# Exploring a nanobody interface on a Bacillaceae transglycosylase

The target was a transglycosylase from Bacillaceae, possibly a single domain of it: MDASKLNCICDQCSKPIKVKKTKKNLYTDGDKGKVYVHYFVCPNCLAKYPFHAESDEINVLVKEQQRLRKEIPKVVMDDVLEEERTTKIHAEMNENKKKIKKLQQEYKVLFKLDNS

The starting binder was a nanobody (VHH): EVQLVESGGGLVQPGGSLRLSCAASGRTDDIDVMAWFRQAPGQEREFVAGIFLLSRYTLYADSVRGRFTNSRDNSKNTLYLQMNSLRAEDTAVYYCAASSDAAALRYQRRSDFDYWGQGTLVTVSS

Predicted complex (target, then binder):
Amino acid sequence: MDASKLNCICDQCSKPIKVKKTKKNLYTDGDKGKVYVHYFVCPNCLAKYPFHAESDEINVLVKEQQRLRKEIPKVVMDDVLEEERTTKIHAEMNENKKKIKKLQQEYKVLFKLDNS
Amino acid sequence: EVQLVESGGGLVQPGGSLRLSCAASGRTDDIDVMAWFRQAPGQEREFVAGIFLLSRYTLYADSVRGRFTNSRDNSKNTLYLQMNSLRAEDTAVYYCAASSDAAALRYQRRSDFDYWGQGTLVTVSS
């Protein structure tokens, strides 16, 4: 992510923030892996602004999505039975996509990652 | 399509503890968050605690942080609220709520929750 996309006016001290670098803190390391919260700091008043959650659970789902996408060319056939296998792969990919979106939304609310 | 049933309310002395339960049934696959609200006589219903069902992280109102613990049964759609160090101001009807939208926990408003239980009364009195 280009750090300049984070430039803003600090809502605590009303001074402009030019974001040059970002930091991350480990939020948890549990049964679903690590979650880091990425933030930047107002250089004037030191207020912290979280903007992104990095999650092992999401990374695993993204890798599984990539694996499933590569399986589709291997099972494509005109036969109805192989069509059933392709349909199953697409259904699994759709479920993984939904889970990724739900986790991203939960982190967005939890860590207040929206721009309001 | 989602039914929420609370239990565990009762009368307790200040400093005591209670554990509330909320059993969710029906179309629970669509629920993303669950929460506890409470309403004292003559007051607005207020947020107490919430949990994201997929990530399992919890949020607490400032008035209960450190005293109340939200948790979930991994094998069932049951939300628990462990209430410790109870005070007279915790006296209220406690409601379980659920939403299909994680944004409901952003502002923690009654109107953002789609499903509600019947409530369970907690009375903290000497």
């Amino acid at each position: 992510m280009d750090a300049s996309k984070l430039n803003c006016i600090c809502d605590q001290c009303s001074k402009p923030i030019k974001v040059k670098k970002t930091k991350k803190n480990l939020y948890t390391d549990g049964d679903k892996g690590k979650v880091y919260v990425h933030y930047f700091v107002c250089p004037n008043c030191l207020a912290k602004y979280p903007f992104h959650a990095e999650s092992d659970e999401i990374n695993v789902l993204v890798k599984e999505q990539q694996r499933l996408r590569k399986e589709i060319p291997k099972v494509v056939m005109d036969d109805v039975l192989e069509e059933e296998r392709t349909t199953k792969i697409h259904a699994e990919m759709n479920e993984n996509k939904k889970k990724i979106k739900k986790l991203q939304q939960e982190y967005k609310v939890l860590f207040k990652l929206d721009n309001s | 399509e989602v039914q929420l049933v609370e239990s565990g309310g009762g009368l307790v002395q200040p400093g005591g503890s209670l554990r509330l339960s909320c059993a969710a049934s029906g179309r629970t696959d669509d629920i993303d968050v669950m929460a506890w609200f409470r309403q004292a006589p003559g007051q607005e219903r207020e947020f107490v605690a919430g949990i994201f069902l997929l990530s399992r992280y919890t949020l607490y109102a400032d008035s209960v942080r450190g005293r109340f613990t939200n948790s979930r049964d991994n094998s069932k759609n049951t939300l628990y609220l462990q209430m410790n160090s109870l005070r007279a101001e915790d006296t209220a009807v406690y409601y379980c709520a659920a939403s299909s939208d994680a944004a409901a926990l952003r502002y923690q408003r009654r109107s953002d929750f789609d499903y509600w239980g019947q409530g369970t009364l907690v009375t903290v009195s000497s």

Residues are numbered sequentially along each chain, without an antibody numbering scheme. All structures and outcomes here are computed predictions rather than measurements, so real binding may differ.

The site centred on a helical stretch of the target, from K99 to L110, that mixed charged and hydrophobic side chains. In the nanobody's second binding loop, CDR2, F52 rested against target E106, V109 and L110, while L54 lay along target K99, K102 and L103. Binder S55 hydrogen-bonded to target E106, and binder Y57 reached across to the strand carrying target Y27.

From CDR3, A102 met target Q105 and E106, and R106 lay against target V109 and K112. CDR1 contributed D32, close to target E106.

## D29N + F52Y + S55L

The first variant, D29N + F52Y + S55L, was predicted to bind far more weakly than the start. The model could not place it reliably, leaving no new contacts to inspect. Binder D29 had only grazed target K102, whereas F52 and S55 had both engaged target E106. That made the CDR2 swaps the likelier culprits, though their effects could not be separated.

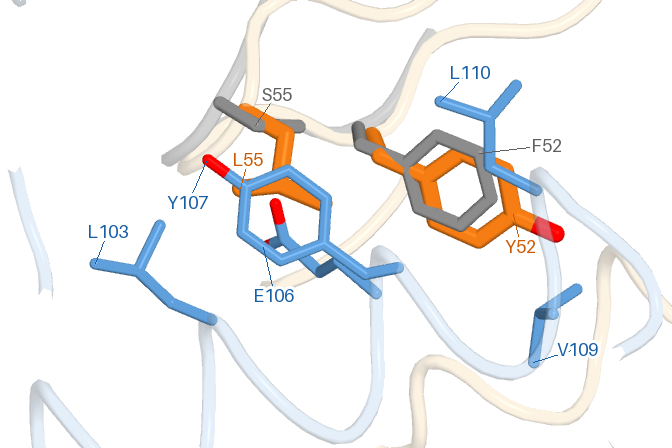
S55L and F52Y are laid onto the earlier pose near target E106, V109 and L110, with old side chains in gray, new ones in orange and target residues in blue. Each close-up shows one of several predicted models, with close polar atoms joined by dashes; the discussion ignores those that don't recur across predictions.

## D32N

With D32N, predicted affinity stayed about the same. The binder's aspartate had sat against target E106, acid beside acid, and the neutral asparagine leaned on target K102 instead. Removing a like-charge pairing often looks attractive, but here it brought no clear benefit, and the swap was not kept.

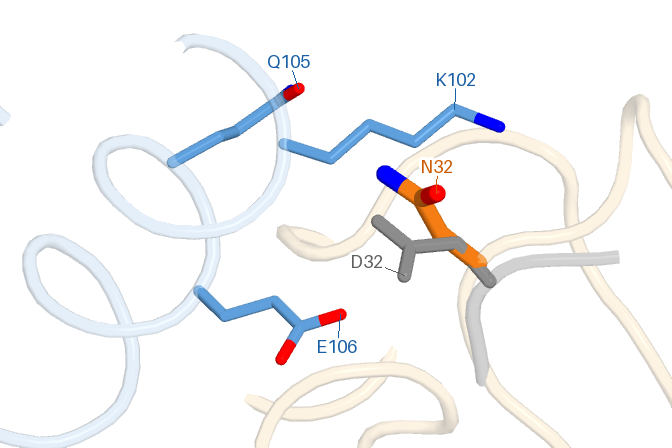
D32N is shown beside target K102, Q105 and E106.

## F52H

F52H was predicted to destabilize the complex severely. Phenylalanine had covered target V109, L110 and part of E106, but with histidine no dependable binding pose emerged. Histidine is smaller and more polar, so it probably made a poor cover for this largely hydrophobic patch.

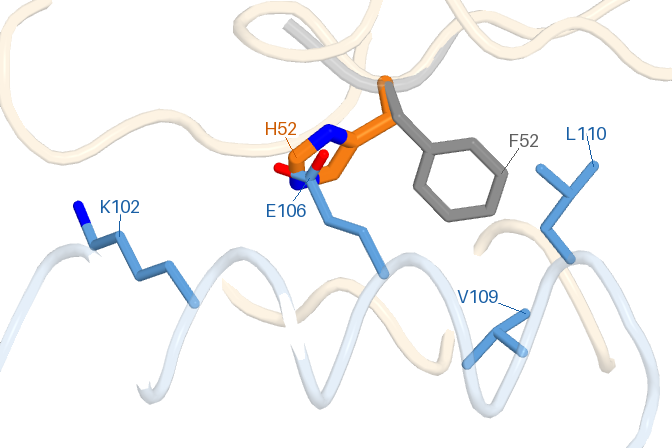
F52H is overlaid on the earlier pose, with target E106, V109 and L110.

## L54R + S55K

Predicted affinity was far lower for L54R + S55K. The variant had no trustworthy placement on the target. It put positive charges where the binder's leucine had lain beside target K99 and K102 and its serine had bonded to target E106. Repulsion, crowding or lost hydrogen bonding could each have contributed.

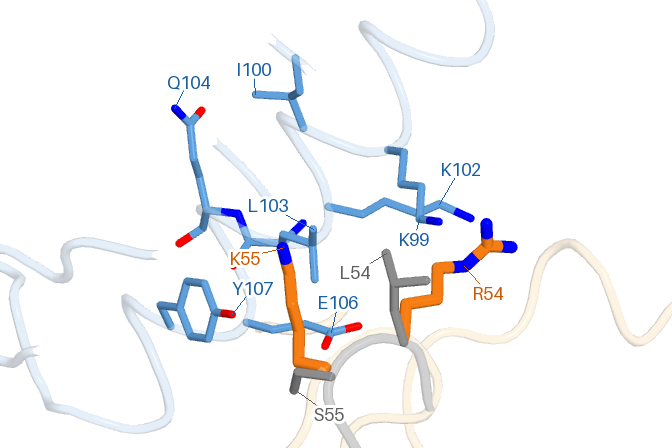
L54R and S55K are superimposed on the earlier pose near target K99, K102, L103 and E106.

## A103E

The CDR3 swap A103E was predicted to bind more tightly, and it became the best design so far. Alanine had only brushed target Q105 and V109. The longer glutamate hydrogen-bonded to Q105 and settled against V109, gains that apparently outweighed its proximity to the target's negatively charged D114.

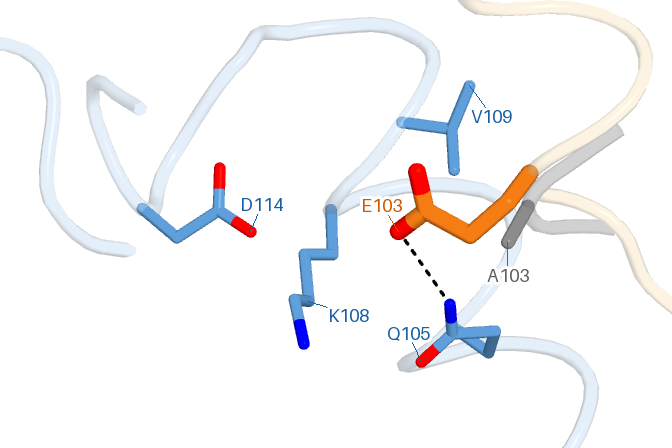
A103E appears with target Q105, K108, V109 and D114.

## F52Y

Added to the A103E design, F52Y gave a much lower predicted affinity. The binder's ring had contacted target E106, V109 and L110, and the model now found no convincing arrangement. Tyrosine adds just a hydroxyl, which suggests that this spot had little room or little tolerance for a polar group.

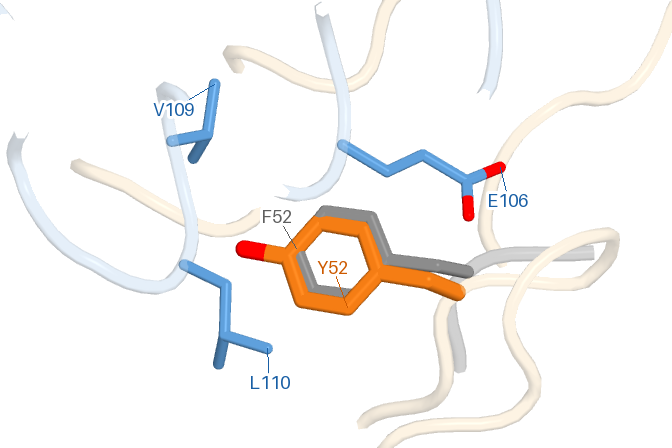
F52Y is drawn alongside target E106, V109 and L110.

## A102R

The A102R variant was predicted to bind far more weakly. Alanine had nestled against target Q105 and E106, while arginine left the pose unresolved. A nearby glutamate does not guarantee a salt bridge, and the new positive charge may have been unwelcome so near target K102.

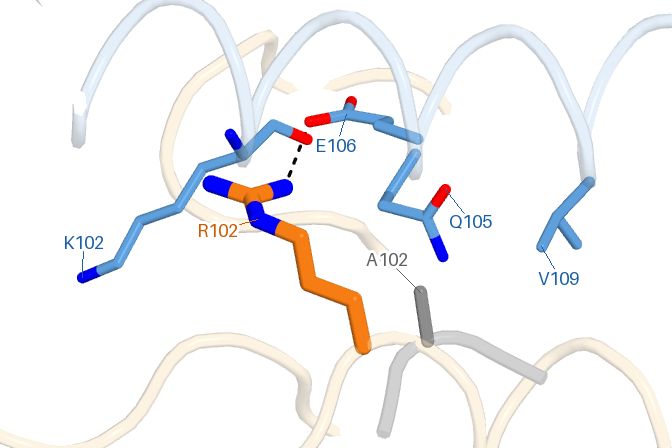
A102R is shown with target K102, Q105, E106 and V109.

## D29E + S55Y

Together, D29E + S55Y were predicted to destabilize the complex greatly. In the best design so far, binder D29 had a backbone hydrogen bond with target K102, and binder S55 was bonded to target E106. No reliable structure showed what replaced them. Tyrosine may have been too bulky for the serine's place, though D29E could also have mattered.

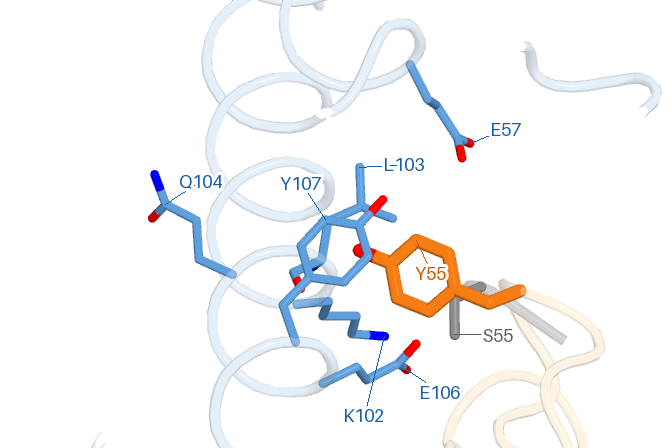
S55Y is pictured among target E57, L103, E106 and Y107.

## L54V + A102F

L54V + A102F was predicted to stabilize the complex, and both swaps joined A103E in the best design so far. Valine preserved leucine's contacts with target K99, K102 and L103 and its backbone hydrogen bond to E106, and it also pressed against E106. Phenylalanine retained alanine's contacts with target Q105 and E106 and extended to K102, whose long carbon chain offers a surface for a ring.

Elsewhere, binder D32 left target E106 for a salt bridge with K102, while binder D29 lost its bond to that lysine. Binder Y57 and L59 picked up target V35 and L110, respectively. Better packing plausibly helped, but neither swap could take sole credit.

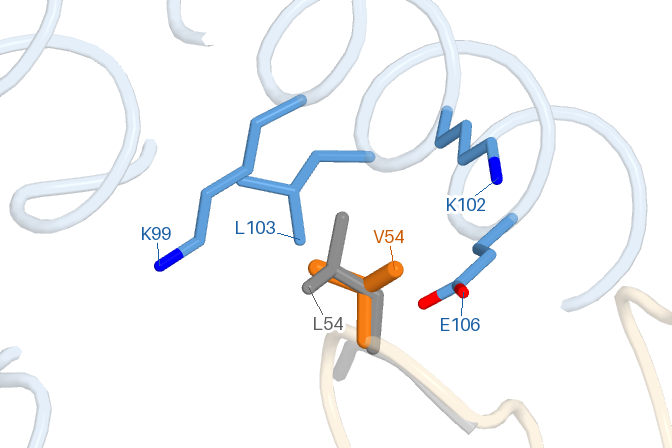
L54V is shown next to target K99, K102, L103 and E106.

## D32N + R56L + Y57I

Predicted affinity was higher with D32N + R56L + Y57I, and all three swaps were carried forward. Binder R56 had been near the similarly charged target K32, whereas leucine lay against that lysine without repulsion. Isoleucine kept target Y27 and L110 but gave up tyrosine's contacts with T28, V35 and Y107. D32N sacrificed the salt bridge to target K102.

Binder E103 regained contact with target V109, while V54 and L59 eased away from target E106 and L110. Charge relief near target K32 was a plausible source of the gain, although no variant isolated it.

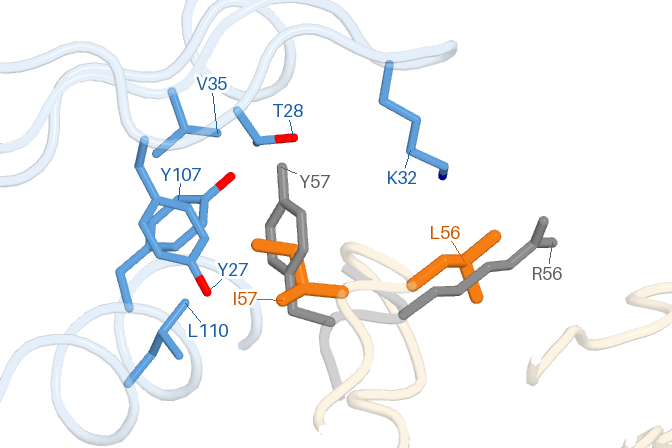
R56L and Y57I appear with target Y27, K32, Y107 and L110.

## F102I

F102I left predicted affinity essentially unchanged and was not adopted. Isoleucine touched target K102, Q105 and E106, just as phenylalanine had, and binder V54 and L59 recovered their packing against target E106 and L110. An aromatic ring therefore seemed optional here.

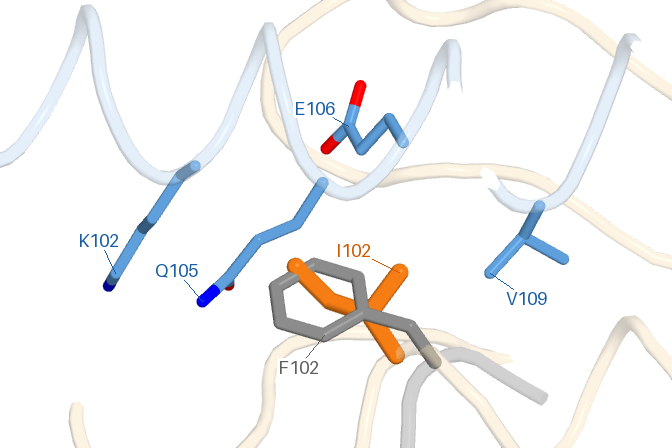
F102I is drawn beside target K102, Q105, E106 and V109.

## V54D + I57F + F102L

The combination V54D + I57F + F102L was predicted to bind more weakly. Aspartate lost valine's contacts with target K99 and L103 and brought a negative charge near target E106. Leucine no longer reached target K102, and binder L53 lost its backbone bond to E106. The new F57 spread across more of the target, adding D29, K32, V35 and Y107, and neighbouring binder residues gained hydrogen bonds. Those additions apparently could not offset the losses along the helix.

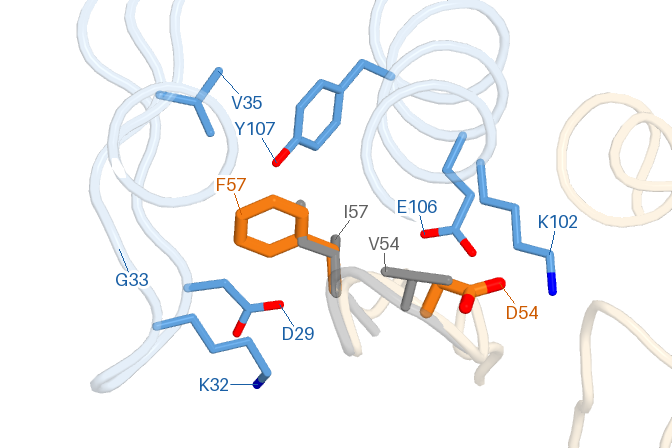
V54D and I57F are shown with target K32, V35, K102, E106 and Y107.

## V54I + L56G + E103A

V54I + L56G + E103A was predicted to bind about as tightly as the best design so far, which stayed in place. Isoleucine held valine's contacts and added packing against target E106. Glycine let go of target K32, and alanine only skimmed target V109. Gains and losses may have cancelled, or the binder's L56 and E103 side chains may have mattered little in this setting.

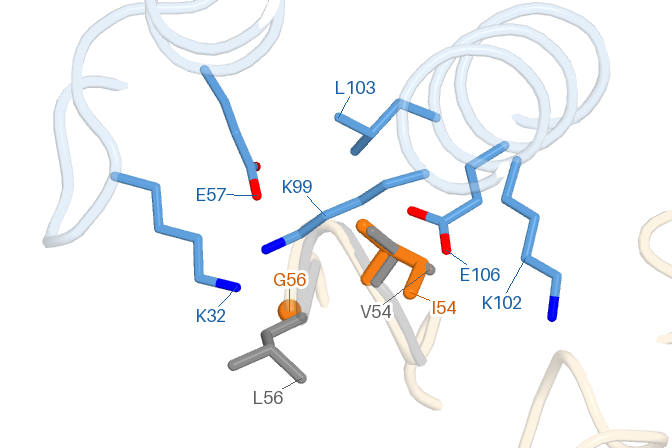
V54I and L56G are pictured near target K32, K99, L103 and E106.

## D29N

On its own, D29N made no appreciable difference to predicted affinity and was left behind. Both aspartate and asparagine had only a glancing contact with target K102, consistent with a position at the fringe of the interface.

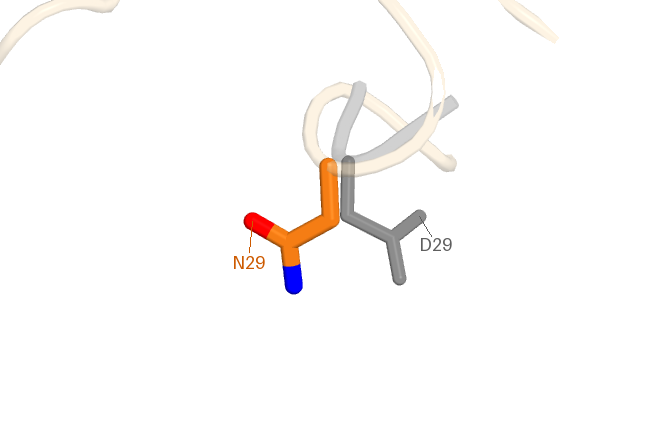
D29N is shown with no target residue close enough to draw.

## V54R + S55Y

A large drop in predicted affinity followed V54R + S55Y. The model could not settle on a bound arrangement. As with L54R + S55K, arginine replaced a hydrophobic residue beside target K99 and K102, while a large side chain displaced the serine bonded to target E106. Either change could have been responsible.

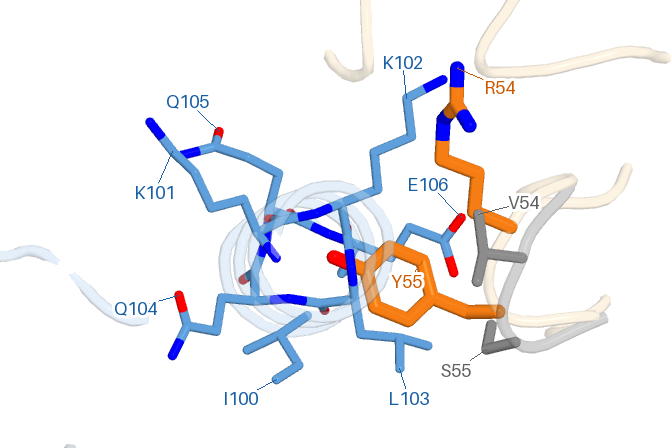
V54R and S55Y are laid over the earlier pose beside target K102, L103 and E106.

## R106D

The charge reversal R106D was predicted to leave the complex about as stable as before, and it was not retained. Arginine had hydrogen-bonded to the backbone of target K108 and lain against V109 and K112. Aspartate exchanged those contacts for a salt bridge with target K112, seemingly an even trade.

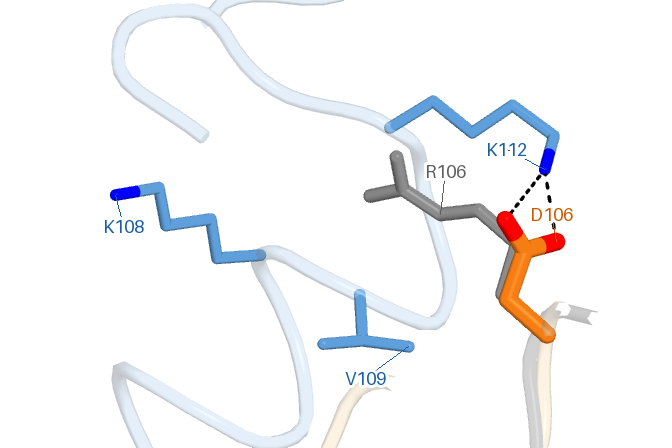
R106D appears alongside target K108, V109 and K112.

## N32P + F52D + F102L

N32P + F52D + F102L was predicted to destabilize the complex sharply. No credible pose remained to examine. Binder N32 had scarcely met the target, but F52 and F102 had both rested on its helix. Given the earlier swaps at binder position 52, putting a charge beside target V109 and L110 was the leading suspect, though proline could also have distorted CDR1.

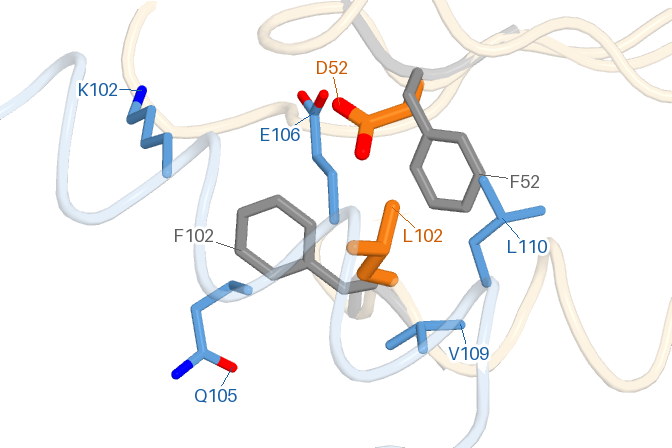
F52D and F102L are placed on the earlier pose with target K102, E106, V109 and L110.

## L56W + L59I + F102I

Predicted affinity held roughly steady with L56W + L59I + F102I, so the best design so far was unchanged. Tryptophan took over leucine's contact with target K32, and binder position 59 remained in only faint contact with target L110. Binder I102 added target V109 and V54 moved against target E106, but binder L53 lost its backbone bond to that glutamate.

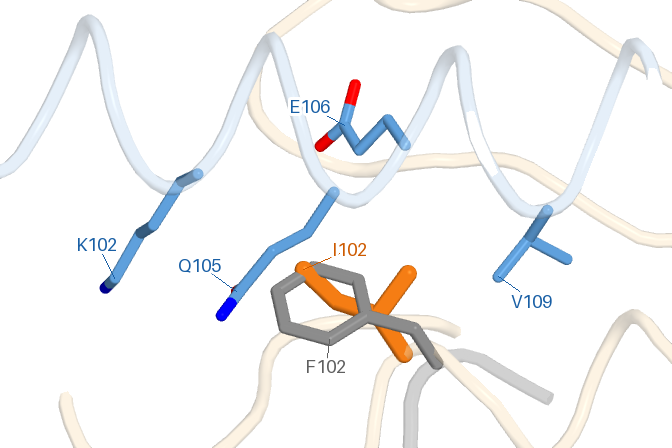
F102I is shown among target K102, Q105, E106 and V109.

## The final design and what this target wants

The best design overall carried D32N + L54V + R56L + Y57I + A102F + A103E. It was predicted to bind far more tightly than the start, with a confidently modelled interface.

Its sequence was: EVQLVESGGGLVQPGGSLRLSCAASGRTDDINVMAWFRQAPGQEREFVAGIFLVSLITLYADSVRGRFTNSRDNSKNTLYLQMNSLRAEDTAVYYCAASSDFEALRYQRRSDFDYWGQGTLVTVSS

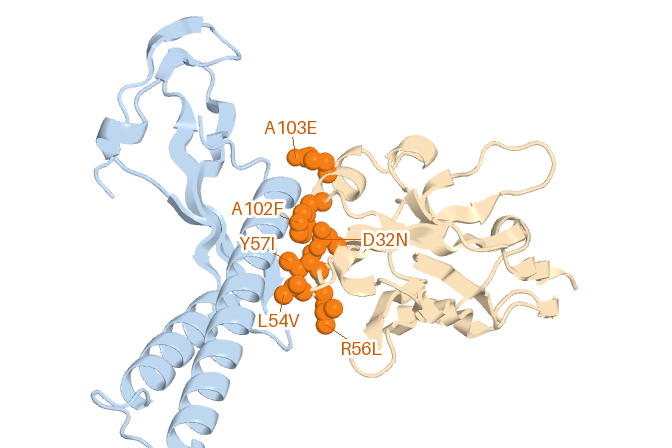
The whole final complex is shown with the target in pale blue, the binder in pale orange and the side chains that differ from the start as orange spheres.

The predictions favored a binder that hydrogen-bonded to target E106 and surrounded it with hydrophobic side chains. CDR2 carried most of this interface, with L53, V54 and S55 all making backbone hydrogen bonds to that glutamate. The clearest preference was for phenylalanine at binder position 52, over target V109 and L110, where even tyrosine or histidine sharply lowered predicted affinity. The small, hydrogen-bonding S55 also looked worth preserving, although it was only ever changed alongside other residues.

Other binder positions allowed more choice. Valine or isoleucine suited position 54, and phenylalanine or isoleucine suited 102, both beside target K102. The leading designs had an uncharged residue at binder position 56, near target K32, and isoleucine at 57, against target Y27 and L110. Glutamate at binder position 103 helped early but appeared dispensable in a later combination, while positions 29, 32 and 106 each tolerated a change in charge.

The predictions argued against polar replacements for binder F52 and against arginine at position 102. Less directly, because the swaps came in groups, they also disfavored either charge at 54 and bulk at 55. Despite the target's many charged residues, the modelled complexes generally favored close nonpolar packing along its helix over added charges around E106.